# Changing a nanobody against an acyl carrier protein

The target is an acyl carrier protein from Verrucomicrobiota.

Target sequence: MKLEELRATIADLFEIEGSSLTLETPFQDQGVYDSLKVVLLMAELEDQAGLSVPPEKTQELQTLQDILTFAREQGKPIEE

Starting nanobody, numbered sequentially like the target: QVQLQESGGGLVQAGGSLRLSCAASGSTLNIKAMGWYRQAPGKEREFVAGILRDGFILYADSVKGRFTISRDNDTVYLQMNSLKPEDTAVYYCAAFVRDPGSKGRIKKYWGQGTQVTVSS

Co-folded model of the target and the binder:
């Protein structure tokens, strides 16, 4: 999985305009939590990048940067 | 493309039950998940219940124990029991579809919505 593919997936899934989705853009506001979108994103990370996100970590991955950091820590960096 | 058709909405007394249906048609083999969202007047659309292709099921906390999502092929159902006035909303079916040839892009499709009104 390439960074631009991940960005596009997140933008479509969370309905964020692509020009507004920076590395630090939160996917969801604090008061609006859609657990289905989160589970779909985690499934895509497993299917496309081989990343298995523990359930207790899912709320910690709120930005594109969080995912990139997690991927690097797992030895499976997402590259450009 | 995927088309979604909802049915089953209506007017019901508090404490009553309704069953919503959503039939998907078109390119349904690439559906990764289907679910229900709802939108009350003046509020944002909120998640209600979802079911993944592998059968994993999710509920919003506000409906747990009262609503049951199920699937038969490409039709998804929402059994709504113990309905409250605060459940009044337009209920939308959603399908999350992997776009073939776009390297893992997931597109979201919506039905037209079905009104659920719960009177006190």
């Amino acid at each position: 999985m390439k960074l631009e593919e991940l960005r596009a997936t997140i933008a479509d899934l969370f309905e964020i305009e692509g020009s507004s989705l920076t590395l630090e853009t939160p996917f969801q506001d604090q008061g609006v939590y859609d657990s289905l979108k989160v589970v779909l994103l985690m499934a895509e990370l497993e299917d496309q990048a081989g990343l298995s996100v523990p359930p207790e970590k899912t709320q910690e991955l709120q930005t594109l940067q969080d995912i990139l950091t997690f991927a690097r820590e797992q030895g499976k960096p997402i590259e450009e | 493309q995927v088309q979604l058709q909802e049915s089953g909405g209506g007017l019901v007394q508090a404490g009553g039950s309704l069953r919503l249906s959503c039939a998907a048609s078109g390119s349904t083999l690439n559906i990764k998940a289907m679910g229900w969202y709802r939108q009350a007047p003046g509020k944002e659309r909120e998640f209600v219940a979802g079911i993944l292709r592998d059968g994993f099921i999710l509920y919003a906390d506000s409906v747990k124990g009262r609503f049951t999502i199920s699937r038969d092929n490409d039709t998804v159902y929402l059994q709504m029991n113990s309905l409250k006035p605060e459940d009044t909303a337009v209920y939308y079916c959603a399908a999350f579809v992997r776009d073939p040839g776009s390297k893992g892009r997931i597109k979201k499709y919506w039905g037209q919505g079905t009104q659920v009104t719960v009177s006190s």

Every structure and every effect on binding described here comes from computation, not experiment.

## Phe96→Ala and Lys103→Arg

In the binder's CDR3, Phe96 lies against target Leu13, Leu36, Lys37 and Leu40, and Lys103 touches target Glu5. What happens if they become alanine and arginine?

The mutant is expected to be a weaker binder, so the starting design remains the incumbent. No reliable binding arrangement emerges. Removing a ring from a largely hydrophobic patch is a plausible cause, although the two changes cannot be separated.

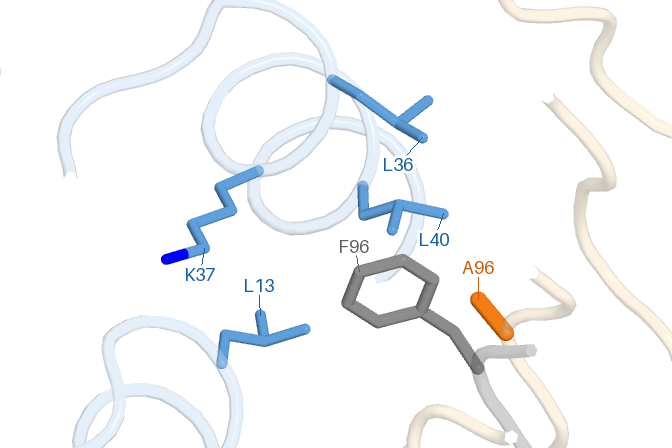
Phe96→Ala beside target Leu13, Leu36, Lys37 and Leu40, with the old side chain gray, the new one orange and target residues blue. These views use one predicted model apiece and draw its polar contacts as dashes; the text goes by what most predictions agree on, which may be fewer bonds.

## Gly50→Ile and Leu58→Tyr

In CDR2, Gly50 grazes target Leu36, while Leu58 rests on target Leu36 and Val39. How do isoleucine and tyrosine fare here?

The calculation strongly disfavors them, and the incumbent stays. The model cannot place this mutant with confidence. Both changes add bulk near target Leu36, so crowding by either is possible.

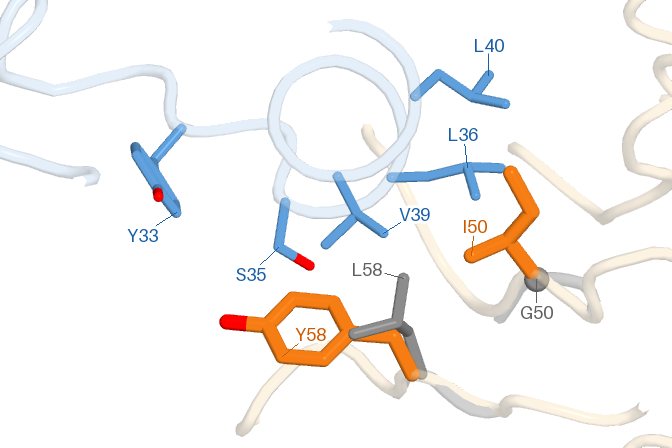
Gly50→Ile and Leu58→Tyr, laid onto the earlier design's pose, with target Tyr33, Ser35, Leu36, Val39 and Leu40.

## Leu58→Ala and Gly104→Asn

Suppose binder Leu58, against target Leu36 and Val39, shrinks to alanine, while CDR3's Gly104, whose backbone hydrogen-bonds to target Thr9, becomes asparagine. Which way does the prediction move?

This mutant is expected to be a stronger binder and becomes the incumbent. Ala58 touches target Ser35, Asn104 just reaches target Gln48, and binder Lys103 leaves target Glu5. These contacts do not explain the gain, and neither change can take sole credit.

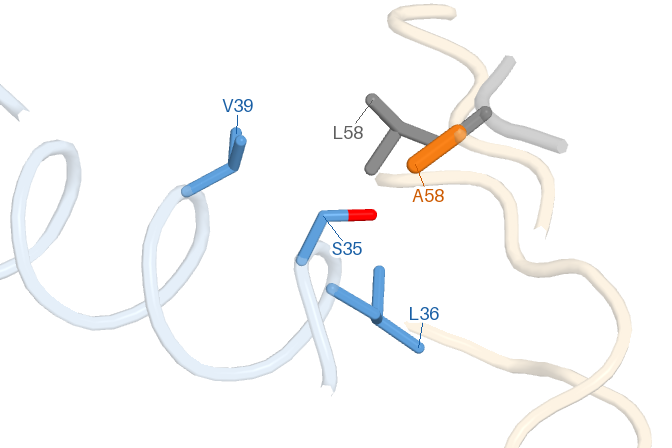
Leu58→Ala with target Ser35, Leu36 and Val39.

## Leu52→Tyr

Leu52 in CDR2 sits against target Val39. What does a tyrosine ring do there?

It is disfavored by the calculation, and leucine stays. Yet Tyr52 reaches target Val39, Leu40 and Ala43, and binder Ala33 gains contact with target Leu36. Touching more is no guarantee of fitting better: a rigid ring with a polar tip may suit this nonpolar surface poorly.

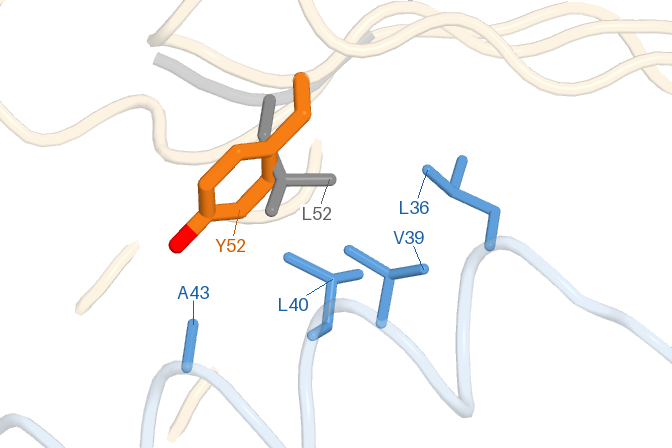
Leu52→Tyr with target Leu36, Val39, Leu40 and Ala43.

## Ala33→Tyr, Tyr59→Gln and Lys108→Asp

CDR1's Ala33 touches target Leu40, and CDR2's Tyr59 brushes target Ser35. CDR3's Lys108 forms a salt bridge with target Glu15 but lies near the like charge of target Lys37. What comes of tyrosine, glutamine and aspartate, respectively?

A much weaker binder is expected, and the incumbent holds. The complex has no trustworthy model. Tyr33 might crowd target Leu40, or Asp108 might repel target Glu15, but no single change can be blamed.

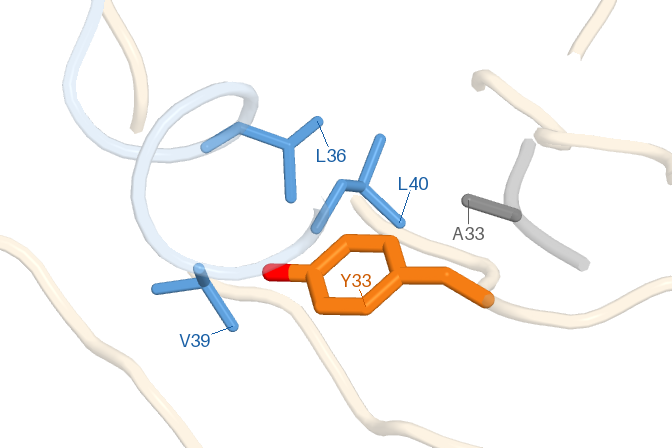
Ala33→Tyr with target Leu36, Val39 and Leu40.

## Arg98→Lys

Arg98 in CDR3 forms a salt bridge with target Glu44. Does it matter if lysine supplies the charge?

The calculation rates the two about equally, so arginine is kept. Lys98 lies against Glu44 and preserves the bridge, while binder Ile106 gains target Leu13 and binder Ala58 loses target Ser35. Either positive side chain appears to serve.

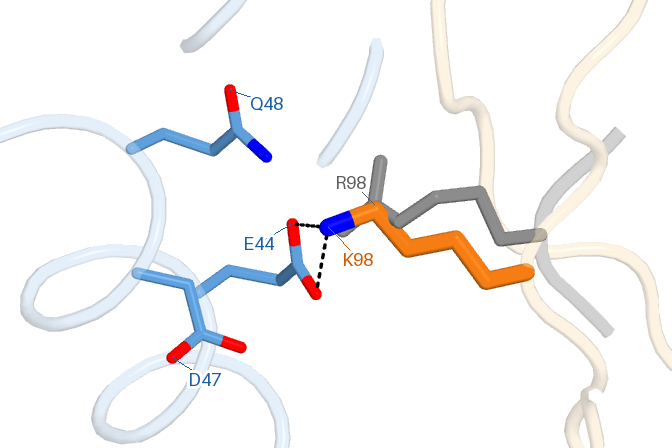
Arg98→Lys with target Glu44, Asp47 and Gln48.

## Ala33→Trp and Ile106→Val

Binder Ala33 meets target Leu40, and CDR3's Ile106 meets target Leu40 and Glu44. What if the first grows to tryptophan and the second shortens to valine?

The pair is heavily disfavored by the calculation, leaving the incumbent in place. Again the binder's position is uncertain. Both mutants with a ring at binder position 33 behave this way, which suggests little room there, though each carries other changes.

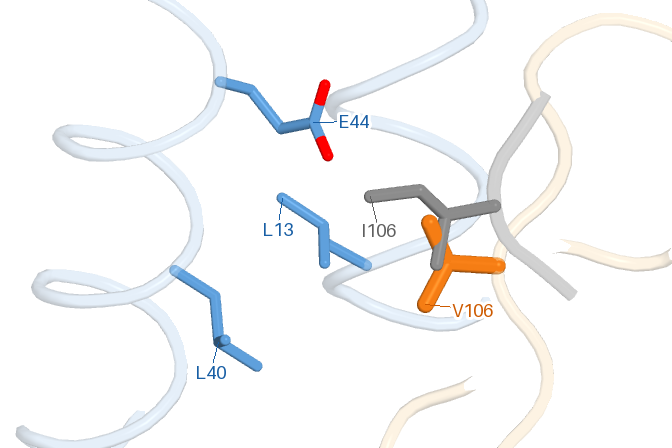
Ile106→Val with target Leu13, Leu40 and Glu44.

## Lys32→Arg and Lys108→Thr

CDR1's Lys32 pairs with target Asp47, and binder Lys108 pairs with target Glu15 while sitting close to target Lys37. How do arginine at 32 and threonine at 108 compare?

The calculation favors this mutant, which takes over as the incumbent. Arg32 lies along target Glu44 and forms salt bridges with both it and Asp47, and binder Arg98 now reaches Asp47 too. Thr108 makes no lasting contact, and binder Ala58 leaves target Ser35. Arginine's broad charged tip may suit the neighboring acids, and removing Lys108 may ease repulsion; either could contribute.

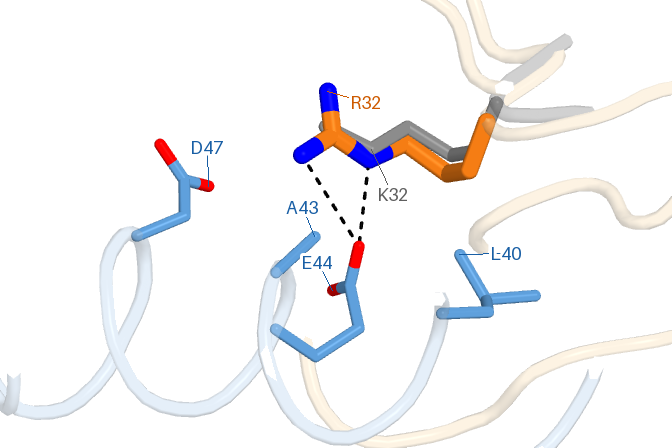
Lys32→Arg with target Leu40, Ala43, Glu44 and Asp47.

## Asn104→Phe

In the incumbent, binder Asn104 hydrogen-bonds through its backbone to target Thr9. What difference does a phenylalanine side chain make?

The mutant is expected to be a much stronger binder and is the new incumbent. Phe104 keeps the backbone bond and settles against target Met1, Glu5 and Gln48. Binder Lys103 gains a backbone hydrogen bond to Gln48, although binder Arg32 loses its bridge to target Asp47. The ring probably covers methionine and the nonpolar stems of the polar side chains, surface that asparagine leaves largely unused.

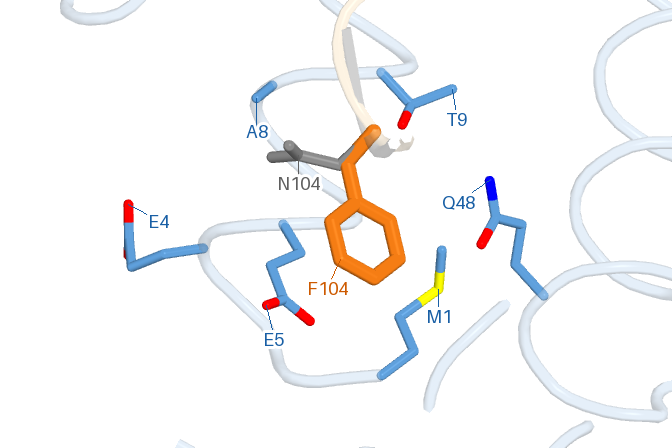
Asn104→Phe with target Met1, Glu4, Glu5, Ala8, Thr9 and Gln48.

## Lys103→Thr

Binder Lys103 now lies along target Gln48 and bonds to it through the backbone. Can threonine do the same job?

The calculation disfavors it by a wide margin, so lysine stays. Thr103 only skims target Glu5 and Gln48, and the backbone bond from binder Ile106 to target Asp12 also disappears. New contacts, from binder Leu52 to target Leu36 and from binder Phe104 to target Thr9 and Glu44, do not compensate. A short, branched residue may reshape the loop, and it removes a positive charge near an acidic surface.

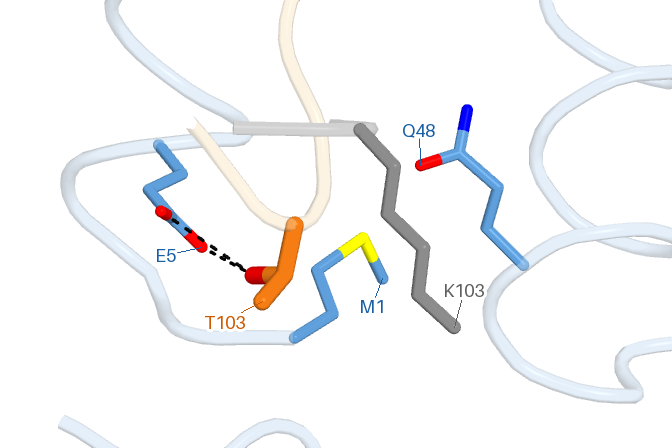
Lys103→Thr, with the old binder laid onto the new pose, beside target Met1, Glu5 and Gln48.

## Leu52→Val, Phe56→Asp and Ser102→Asn

In CDR2, Leu52 touches target Val39 and Leu40, and Phe56 touches Val39. CDR3's Ser102 has no persistent partner. Where do valine, aspartate and asparagine leave the design?

Together they are favored by the calculation and carried forward. Val52 and Asp56 keep their predecessors' partners, and Asn102 remains free. Binder Arg32 regains target Asp47 and binder Ala58 regains target Ser35, while binder Arg105 loses target Ala8. Smaller CDR2 side chains may let the binder seat better, but no change is tested alone.

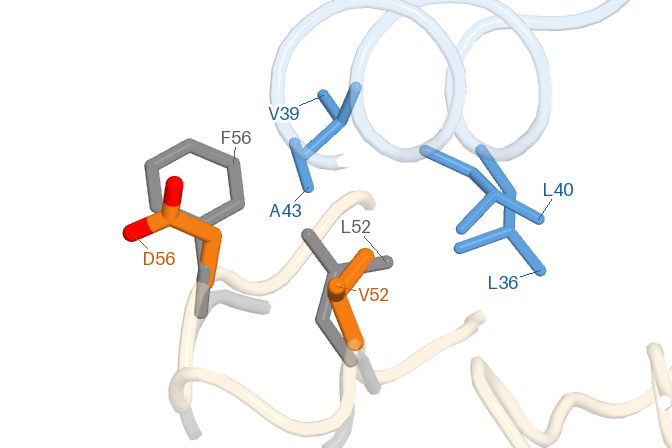
Leu52→Val and Phe56→Asp with target Leu36, Val39, Leu40 and Ala43.

## Gly50→Ser

Binder Gly50 makes only glancing contact with target Leu36. What happens with serine as the sole change?

This mutant is expected to be a far weaker binder, and glycine is retained. Ser50 presses on Leu36 and binder Arg105 recovers target Ala8, but close packing is lost between binder Arg32, Val52 and Asp56 and target Glu44, Leu40 and Val39, respectively. Even a small side chain may wedge the surfaces apart, which would also fit the earlier mutant carrying Ile50.

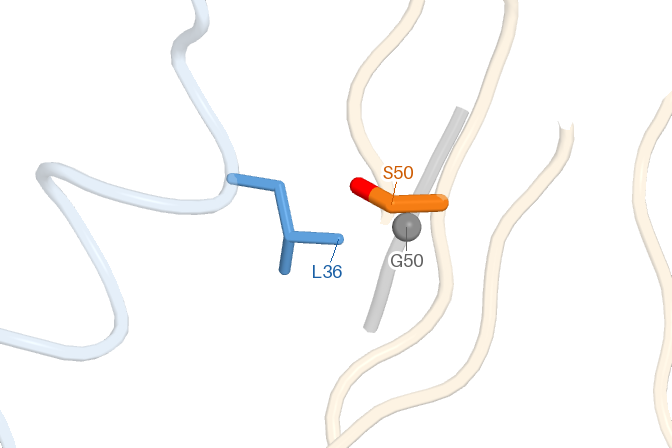
Gly50→Ser with target Leu36.

## Met34→Phe

Met34 in CDR1 is at the very edge of contact with target Leu36. Does phenylalanine alter anything?

Predicted binding is essentially unchanged, and the incumbent keeps methionine. Phe34 is just as marginal to Leu36, probably because this side chain points into the nanobody's core.

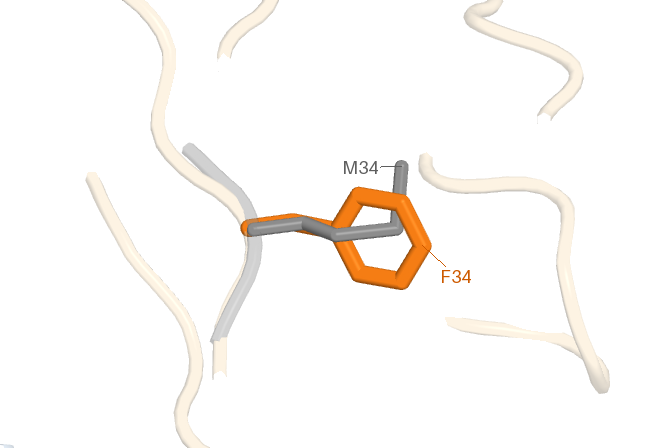
Met34→Phe, with no target residue close enough to be drawn.

## Asp56→Val

Binder Asp56 rests against target Val39. How does another valine compare as its neighbor?

The calculation has no real preference, so aspartate stays. Val56 touches the same target residue. Since charged and nonpolar side chains do equally well, this position may be partly exposed to solvent.

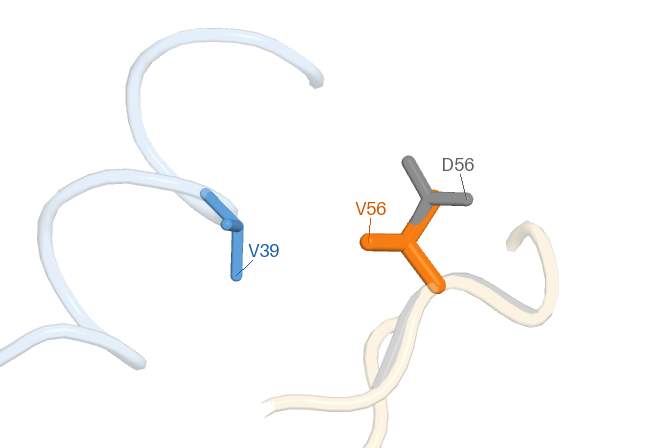
Asp56→Val with target Val39.

## Gly35→Pro and Ile106→Val

Binder Gly35, in CDR1, lightly touches target Leu36. Binder Ile106 lies against target Leu13 and Glu44, with a backbone hydrogen bond to target Asp12. What follows from proline and valine?

A weaker binder is expected, and the incumbent stands. Val106 keeps the backbone bond but loses the packing. Pro35 meets target Leu36, which binder Phe96 no longer touches, and binder Arg32 gains target Leu40 but loses Asp47. Proline may intrude, or valine may be too short. Both mutants containing Val106 fare worse, but neither isolates it.

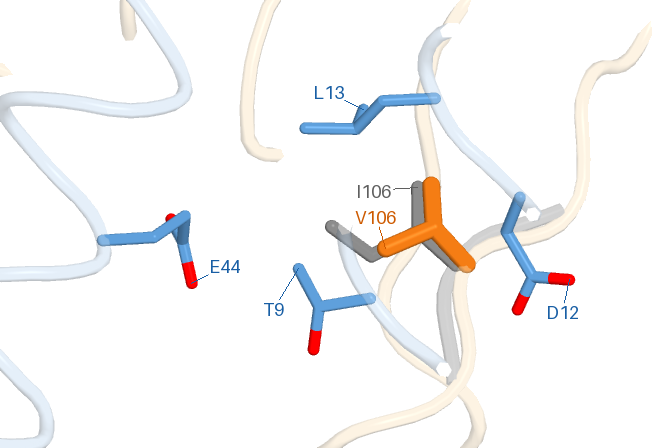
Ile106→Val with target Thr9, Asp12, Leu13 and Glu44.

## Arg32→Tyr and Asp54→Glu

Binder Arg32 bridges target Glu44 and Asp47, while CDR2's Asp54 brushes target Ala43. What is the effect of tyrosine and glutamate?

The mutant is sharply disfavored by the calculation and does not replace the incumbent. Tyr32 lies on target Leu40 and Glu44 without salt bridges, and Glu54 finds no stable partner. Binder Val52 and Asp56 lose target Val39, and binder Lys103 loses its bond to target Gln48. The missing positive charge is a likely cause, though Glu54 may contribute.

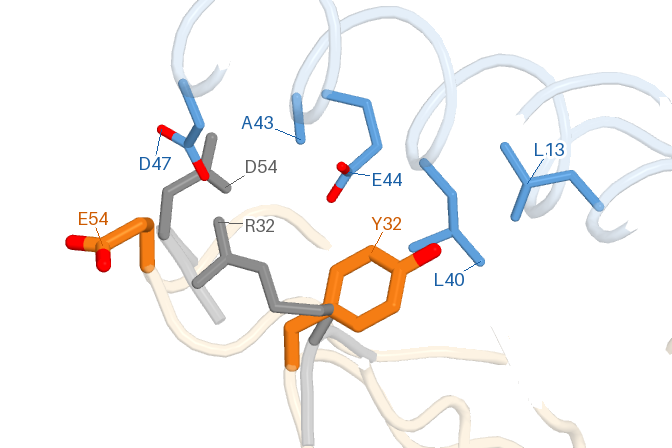
Arg32→Tyr and Asp54→Glu with target Leu13, Leu40, Ala43, Glu44 and Asp47.

## The resulting design and what the target wants

The best design carries Lys32→Arg, Leu52→Val, Phe56→Asp, Leu58→Ala, Ser102→Asn, Gly104→Phe and Lys108→Thr. It is expected to be a much stronger binder than the start, and its interface is modelled with confidence.

Final sequence: QVQLQESGGGLVQAGGSLRLSCAASGSTLNIRAMGWYRQAPGKEREFVAGIVRDGDIAYADSVKGRFTISRDNDTVYLQMNSLKPEDTAVYYCAAFVRDPGNKFRIKTYWGQGTQVTVSS

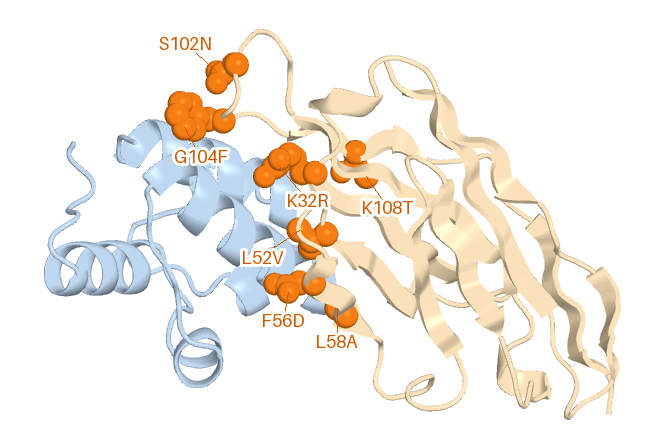
The final complex, with the target pale blue, the binder pale orange and side chains that differ from the start as orange spheres.

Against the target's helical patch of Leu36, Val39 and Leu40, the predictions favor a close fit: the ring of binder Phe96 alongside compact residues at 33, 52 and 58, and glycine at 50 and probably 35. Binder framework residues Tyr37 and Phe47 meet target Asp34 next to this patch, but their roles are untested.

Opposite target Glu44 and Asp47, the predictions favor positive charge, with arginine at binder 32 and arginine or lysine at 98. Along CDR3, the clearest single gain is phenylalanine at 104, against target Met1, Glu5 and Gln48. Around it, the favored design keeps Lys103, the salt bridge from Arg105 to target Asp12, Ile106 against target Leu13 and Glu44, and backbone hydrogen bonds to target Thr9, Asp12 and Gln48. Binder positions 34 and 56 tolerate the alternatives tried.

The predictions argue against serine at binder 50, tyrosine at 52 and threonine at 103. Less directly, they warn against large rings at 33, proline at 35, valine at 106, and giving up the ring at 96 or the charge at 32.